Q: The target is a thioredoxin family protein from Rhodospirillales, possibly one domain of it, and the binder is a 66-residue minibinder.

Target: MRRLAIILALLPCLAAQAAWADELVMFERSGCSWCERWHREVGQAYPNSSESAQAPLRVVSLDRARPGDLKNLGPIRFTPTFVVIACGQEKGRITGYPGAMHFWGLLDSLLERPAAC

Starting design: GISLREALRMFYIAVKNGGDKAEAVRHYAQDELSEEDRLKFLAVIQEFDRNEEKVKEKLKAEFGDQ

Folding the sequences together gives this model.
């Protein structure tokens, strides 16, 4: 009984170390037609995708002040711009929306990159 | 529609002239290009986003005489 309790106490530490998730940040602006196209073609399916399980989506509008945790990113000059964040750092980005098939391919490539942490 | 070369030339002119029109040109070009040329154009845009000076030099070498 005491030996089993020690093993159970160690499992949460191992799970926590293995559970770091990426984040997919989409920068958009009002009036951006290619942002609207992404929402229609990809955004509706994204919550149910395997990619979203690894990198939950956060939509950020350039029309408002940038959230403080994103202030370390470089400039965002084009919309949409998609940034994959791992361990609080940019792992890579997709500038512009090339259409759904190519977007998924580019995103998968970024998600496969090792994190800096 | 427009050709990839014309899209890149328009983008170069926009960035040479201070860049104010660069996003508007990018949207226009993306609407007018074929899917294949749109992908090539966006690859240049992504490289520009990473290293603006390097891309400006490449575009100047291609279009600076025109």
């Amino acid at each position: 009984m005491r030996r089993l309790a020690i093993i159970l106490a160690l499992l949460p530490c191992l799970a926590a170390q293995a559970a770091w998730a990426d984040e997919l940040v989409m920068f958009e602006r009002s009036g951006c037609s290619w942002c609207e196209r992404w929402h229609r073609e990809v955004g509706q399916a994204y919550p149910n995708s395997s990619e979203s399980a690894q990198a939950p989506l956060r939509v950020v509008s350039l029309d408002r002040a940038r959230p403080g945790d994103l202030k370390n990113l470089g400039p965002i000059r084009f919309t949409p711009t998609f940034v994959v964040i791992a361990c609080g750092q940019e792992k890579g980005r997709i500038t512009g929306y090339p259409g759904a098939m190519h977007f998924w391919g580019l995103l998968d490539s970024l998600l496969e990159r090792p994190a800096a942490c | 529609g427009i050709s990839l070369r014309e899209a890149l030339r328009m983008f170069y002119i926009a960035v040479k002239n201070g860049g104010d029109k660069a996003e508007a040109v990018r949207h226009y070009a993306q609407d007018e290009l074929s899917e294949e040329d749109r992908l090539k154009f966006l690859a240049v845009i992504q490289e520009f986003d990473r290293n603006e000076e390097k891309v400006k030099e490449k575009l100047k070498a291609e279009f600076g005489d025109q």

How does this design sit on the target?

A: All structures and binding effects here are computational predictions, with no experimental measurements behind them. The binder mainly lays its second and third helices against target loops and a neighbouring strand. Binder Phe11, Glu23, Arg26, Ile45 and Phe48 surround target Phe78, while binder His27, Gln30, Asp31 and Arg38 meet target Trp34. Binder Leu39 and Leu42 cover target Pro98, and binder Gln46 and Asp49 make polar contacts with the target strand from Arg93 to Thr95. This design is the first template, meaning the best so far, on which each mutant is built and against which it is judged.

Q: What do A22L and R38I do together?

A: They are predicted to improve binding, and this mutant becomes the template. In helix 2, binder Leu22 only grazes target Phe78, as alanine does. In helix 3, binder Ile38 keeps the packing against target Trp34 but removes a positive charge near target Arg37. Less repulsion is a plausible reason, though neither replacement is tested alone.

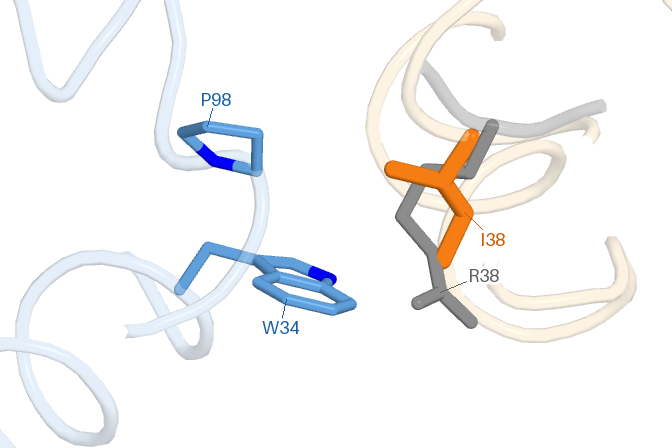
R38I is shown with the old side chain in gray, the new one in orange, and target Trp34 and Pro98 in blue. These views use one predicted model apiece and draw its polar contacts as dashes; the text counts only contacts that most of the models share.

Q: What about D49S, in helix 3?

A: The predicted effect is negative, so the aspartate stays. In the template, binder Asp49 forms a salt bridge with target Arg77, rests against target Phe78 and hydrogen-bonds to target Thr95. Serine, shorter and uncharged, hardly reaches any of them, which probably explains the loss.

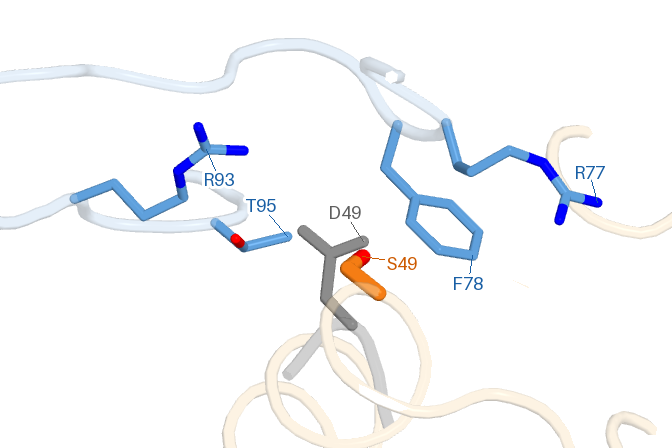
D49S is shown with target Arg77, Phe78, Arg93 and Thr95.

Q: How does L42I fare, in the same helix?

A: It is predicted to destabilize the complex greatly and is dropped. Binder Leu42 lies across the target loop of Gly96, Tyr97 and Pro98, whereas isoleucine merely brushes target Thr95 and Pro98. Both are hydrophobic and equal in size, but isoleucine branches nearer the backbone, so shape seems to matter here.

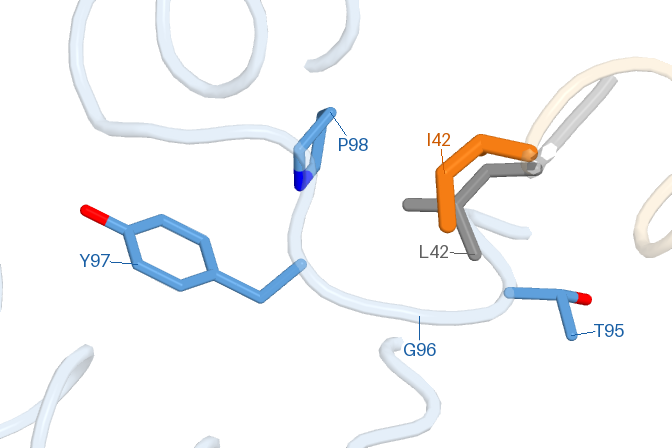
L42I is shown with target Thr95, Gly96, Tyr97 and Pro98.

Q: And E23T, in helix 2?

A: This mutant is far less likely to bind, by the model, and the template stands. Binder Glu23 leans on target Phe78 and hydrogen-bonds to the backbone and side chain of target Thr79. With threonine, the binder has no reliable placement. The shorter side chain presumably cannot span the gap to that loop.

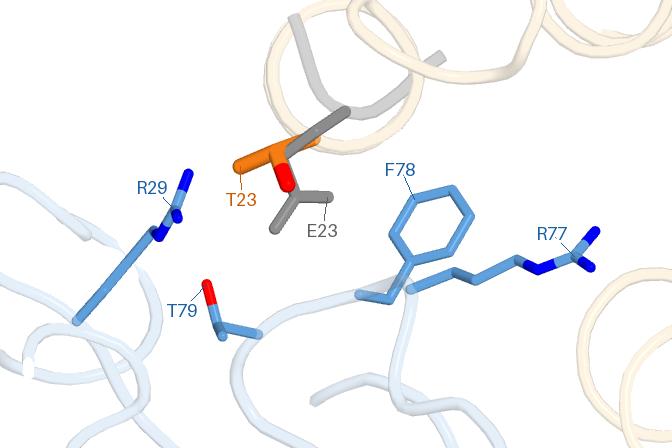
E23T is shown with target Arg29, Arg77, Phe78 and Thr79.

Q: What does E23R do?

A: It is predicted to impair binding severely, so it is not kept. The docking is too uncertain to describe new contacts. Arginine has ample length, but it reverses the charge and cannot accept hydrogen bonds from target Thr79 as glutamate can. Reach alone appears insufficient.

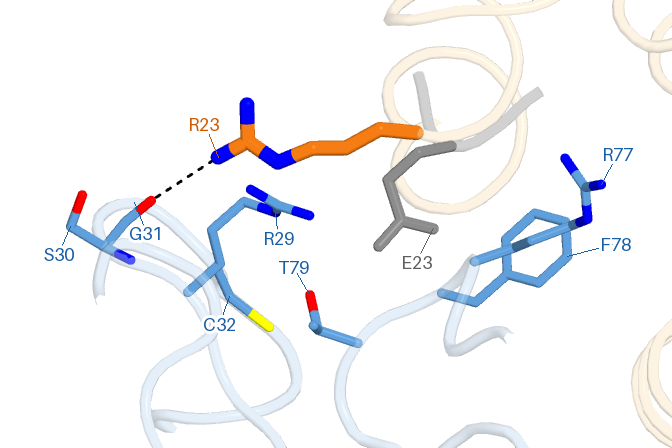
E23R is shown with target residues including Arg29, Cys32, Phe78 and Thr79.

Q: What happens with D31I, further along helix 2?

A: It is predicted to destabilize the complex and is set aside. Binder Asp31 hydrogen-bonds to target Trp34, while the nonpolar isoleucine only skims that ring. Binder Ile38 also loses its packing there, and binder His27 trades contacts with target Cys32 and Thr79 for a hydrogen bond to target Ser33. The aspartate may help hold this patch in place.

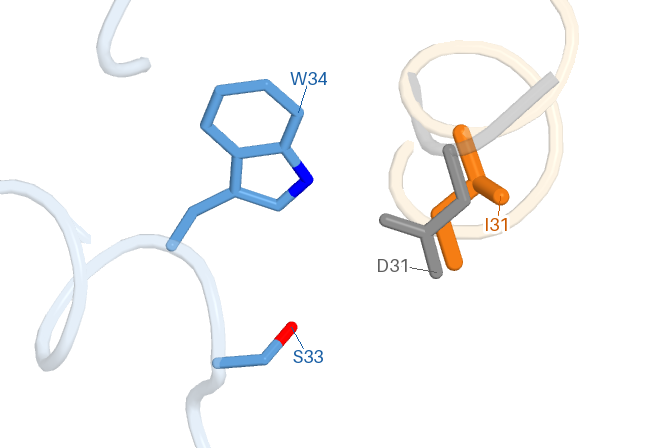
D31I is shown with target Ser33 and Trp34.

Q: How about E23A?

A: The predicted effect is strongly negative, and binder Glu23 remains. No dependable arrangement of the complex emerges. Alanine suits a helix and is unlikely to clash, so the probable cause is the missing glutamate grip on target Phe78 and Thr79.

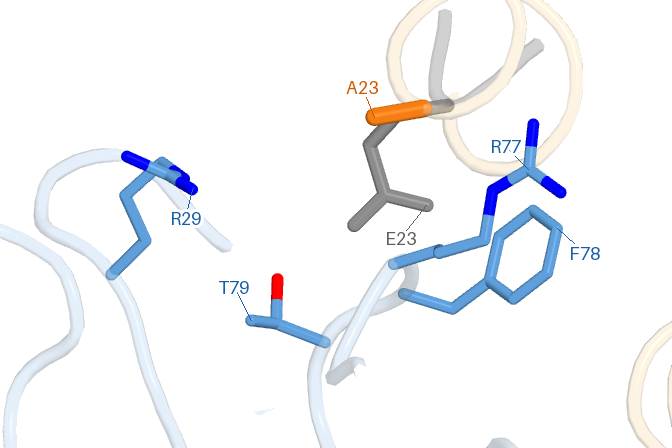
E23A is shown with target Arg29, Arg77, Phe78 and Thr79.

Q: What comes of Q46N, in helix 3?

A: It is predicted to stabilize the complex and joins A22L and R38I in the template. Binder Gln46 hydrogen-bonds to the target backbone at Arg93 and Thr95. Asparagine carries the same amide on a shorter arm and keeps only the bonding and packing at target Thr95, against which binder Asp49 now packs too. A snugger fit is possible, but the contacts do not clearly explain the gain.

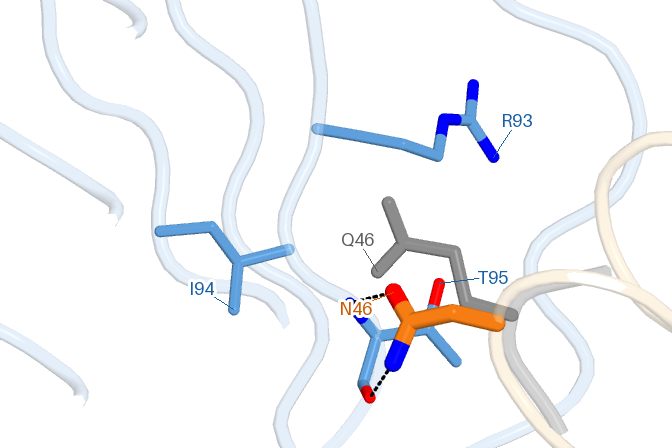
Q46N is shown with target Arg93, Ile94 and Thr95.

Q: And Q30R, in helix 2?

A: By the model, this mutant is much less likely to bind, so it is discarded. Binder Gln30 sits against target Trp34 and hydrogen-bonds to the backbone of target Tyr97. Arginine leaves the binder's position unresolved, perhaps because a longer, charged group fits poorly where the neutral amide sits.

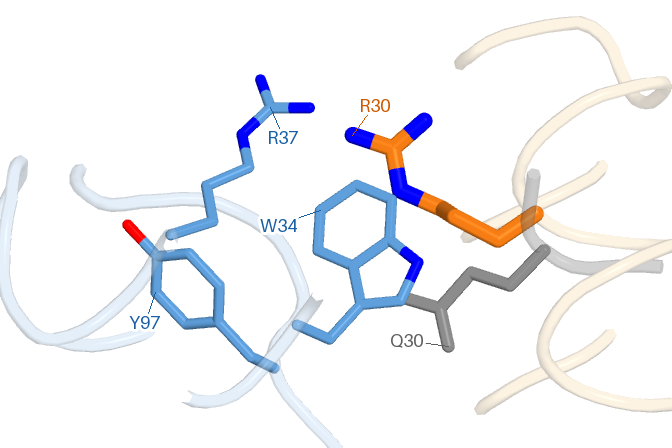
Q30R is shown with target Trp34, Arg37 and Tyr97.

Q: What does Q30M do there?

A: It is predicted to impair binding sharply, and the glutamine stays. Methionine preserves the packing against target Trp34 but loses the hydrogen bond to target Tyr97. Together with Q30R, this suggests that the amide matters in this template.

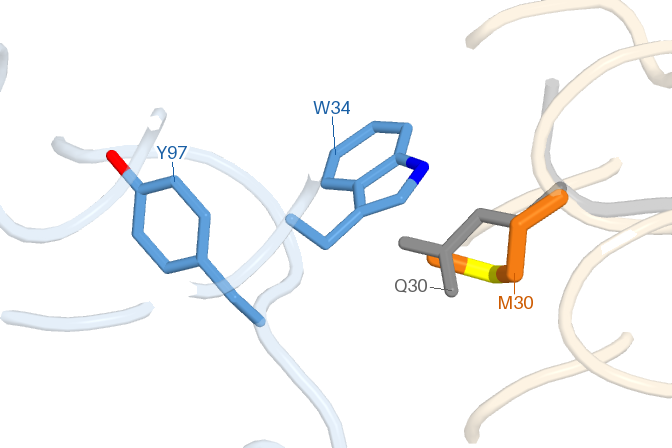
Q30M is shown with target Trp34 and Tyr97.

Q: What about E23S combined with N46L?

A: The pair is predicted to destabilize the complex greatly, and neither is carried forward. The binder docks differently. Its Ser23 meets target Trp34 and the Tyr97 backbone instead of Phe78 and Thr79, and its Leu46 leaves target Thr95 for a faint touch on target Leu106. Losing polar anchors on both helices may permit the shift, but the effects cannot be separated.

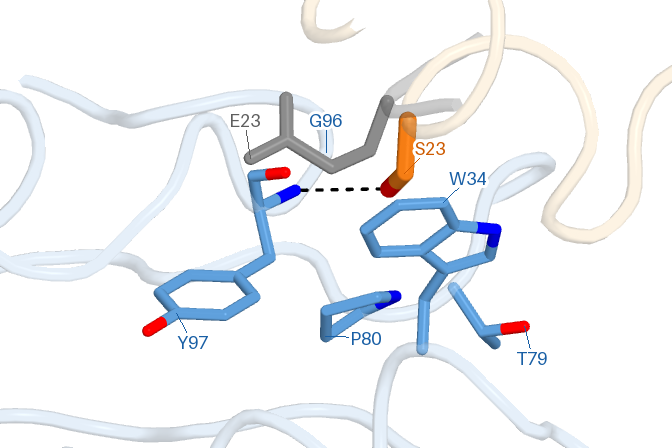
E23S is shown with the old binder laid onto the new pose, beside target Trp34, Thr79, Pro80, Gly96 and Tyr97.

Q: How does D31M fare?

A: Its predicted effect is strongly negative, leaving the template unchanged. The binder finds no trustworthy position. Like isoleucine, methionine lacks the carboxylate that hydrogen-bonds to target Trp34, though the contacts do not say why its penalty is larger.

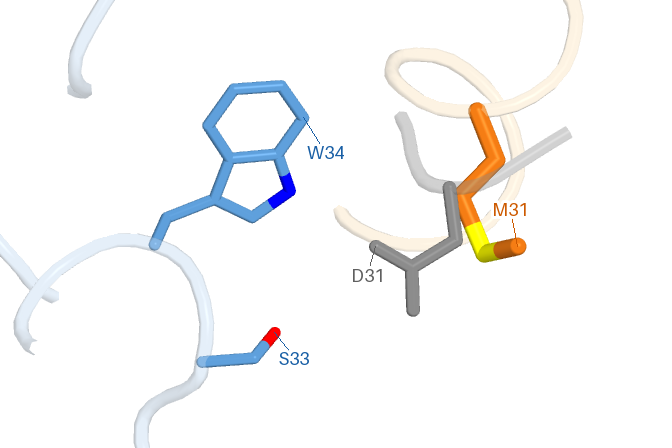
D31M is shown with target Ser33 and Trp34.

Q: What does F48I do, in helix 3?

A: It is predicted to impair binding heavily and is rejected. Binder Phe48 presses against target Arg77 and Phe78, while isoleucine makes no consistent contact. Binder Asp49 also loses hold of target Thr95, and binder Arg50 gains a salt bridge with target Glu90 but nears the like-charged target Arg93. The broad aromatic ring probably provides reach that isoleucine lacks.

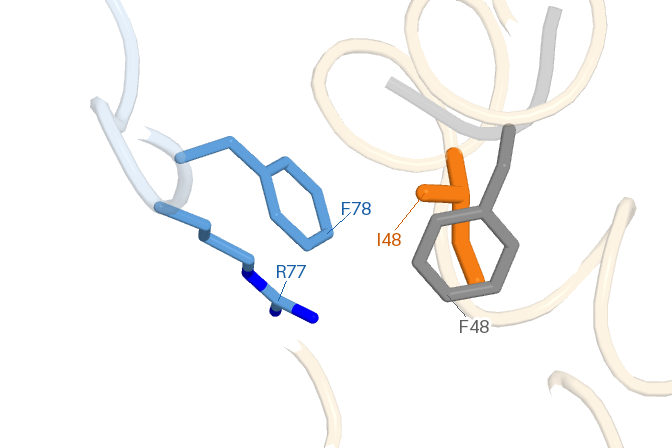
F48I is shown with target Arg77 and Phe78.

Q: And D49W, next to it?

A: This mutant is far less likely to bind, by the model, so the aspartate is retained. In this template, binder Asp49 pairs with target Arg77 and Arg93 and hydrogen-bonds to target Thr95. Tryptophan yields no convincing docking. With both small serine and bulky tryptophan disfavored, the negative charge seems important.

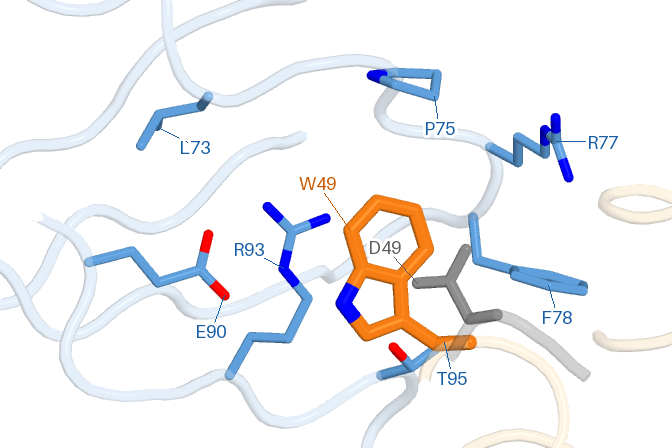
D49W is shown with target residues including Arg77, Phe78, Arg93 and Thr95.

Q: What happens with R26F, in helix 2?

A: It is predicted to improve binding and enters the template. Binder Arg26 contacts target Phe78 and hydrogen-bonds to the backbone of target Thr79. Phenylalanine gives up that bond but packs against both target Phe78 and Gly96. Binder Glu23 gains a salt bridge with target Arg29, and binder His27 bonds to the target Thr79 backbone. These gains may outweigh the lost contacts of binder Gln30 with target Tyr97 and binder Leu42 with target Gly96.

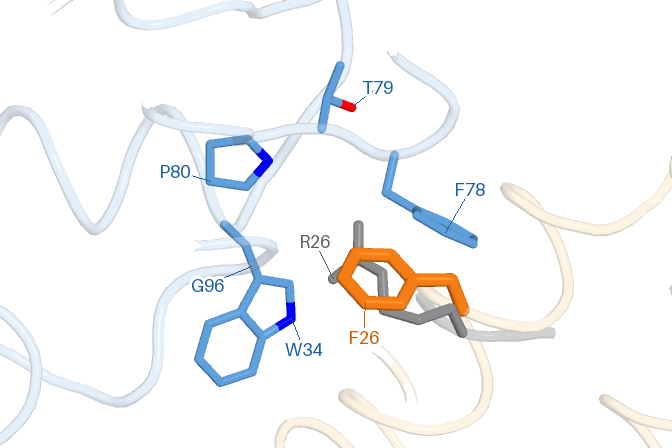
R26F is shown with target Trp34, Phe78, Thr79, Pro80 and Gly96.

Q: What do F11Y and L42K do together?

A: They are predicted to destabilize the complex severely, and neither is kept. In the template, Phe11 of binder helix 1 touches target Phe78, and binder Leu42 covers target Pro98. The mutant cannot be placed with confidence. Adding a hydroxyl and a charge at nonpolar contacts is probably costly, but either replacement could be responsible.

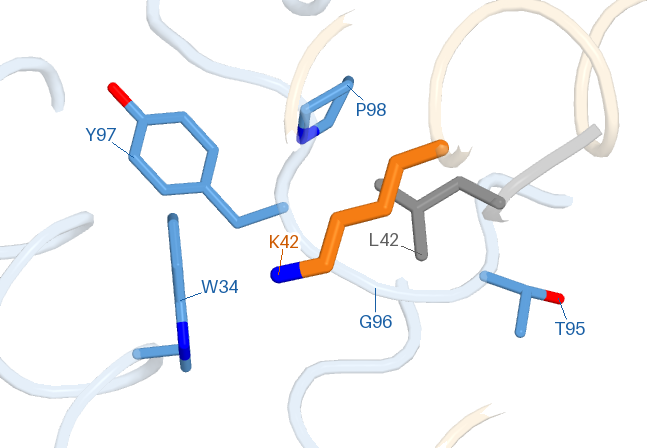
L42K is shown with target Trp34, Thr95, Gly96, Tyr97 and Pro98.

Q: Which design comes out best overall?

A: The one carrying A22L, R26F, R38I and Q46N. It is predicted to bind far better than the starting design, and its interface is modelled with confidence.

Final design: GISLREALRMFYIAVKNGGDKLEAVFHYAQDELSEEDILKFLAVINEFDRNEEKVKEKLKAEFGDQ

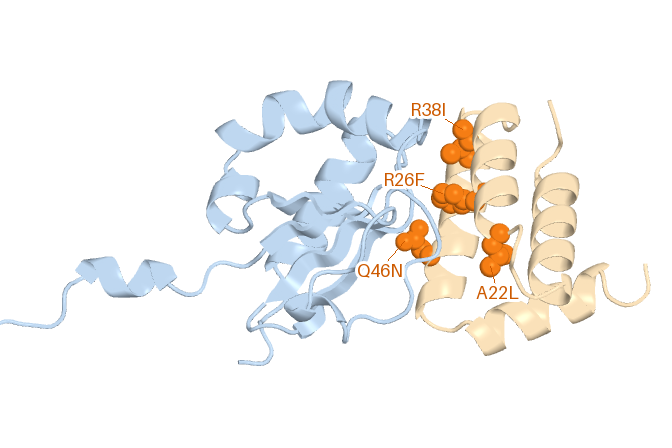
The final complex is shown with the target in pale blue, the binder in pale orange, and side chains that differ from the start as orange spheres.

Q: What does this target want from a binder?

A: The predictions favor a nonpolar cradle for target Phe78, formed by binder Phe11, Leu22, Phe26, Ile45 and Phe48, with aromatic rings preferred at 26 and 48. They also favor binder Leu42 over target Pro98 and, less certainly, an uncharged binder Ile38 against target Trp34.

Around that packing, they favor well-matched polar groups: binder Glu23 for target Thr79, binder Gln30 and Asp31 for target Trp34, binder Asn46 for the target Thr95 backbone, and binder Asp49 for target Thr95 and the nearby arginines. They disfavor shortening binder Glu23 or reversing its charge, removing the acids at binder positions 31 and 49, replacing the amide at 30, and treating isoleucine as a stand-in for leucine at 42 or phenylalanine at 48.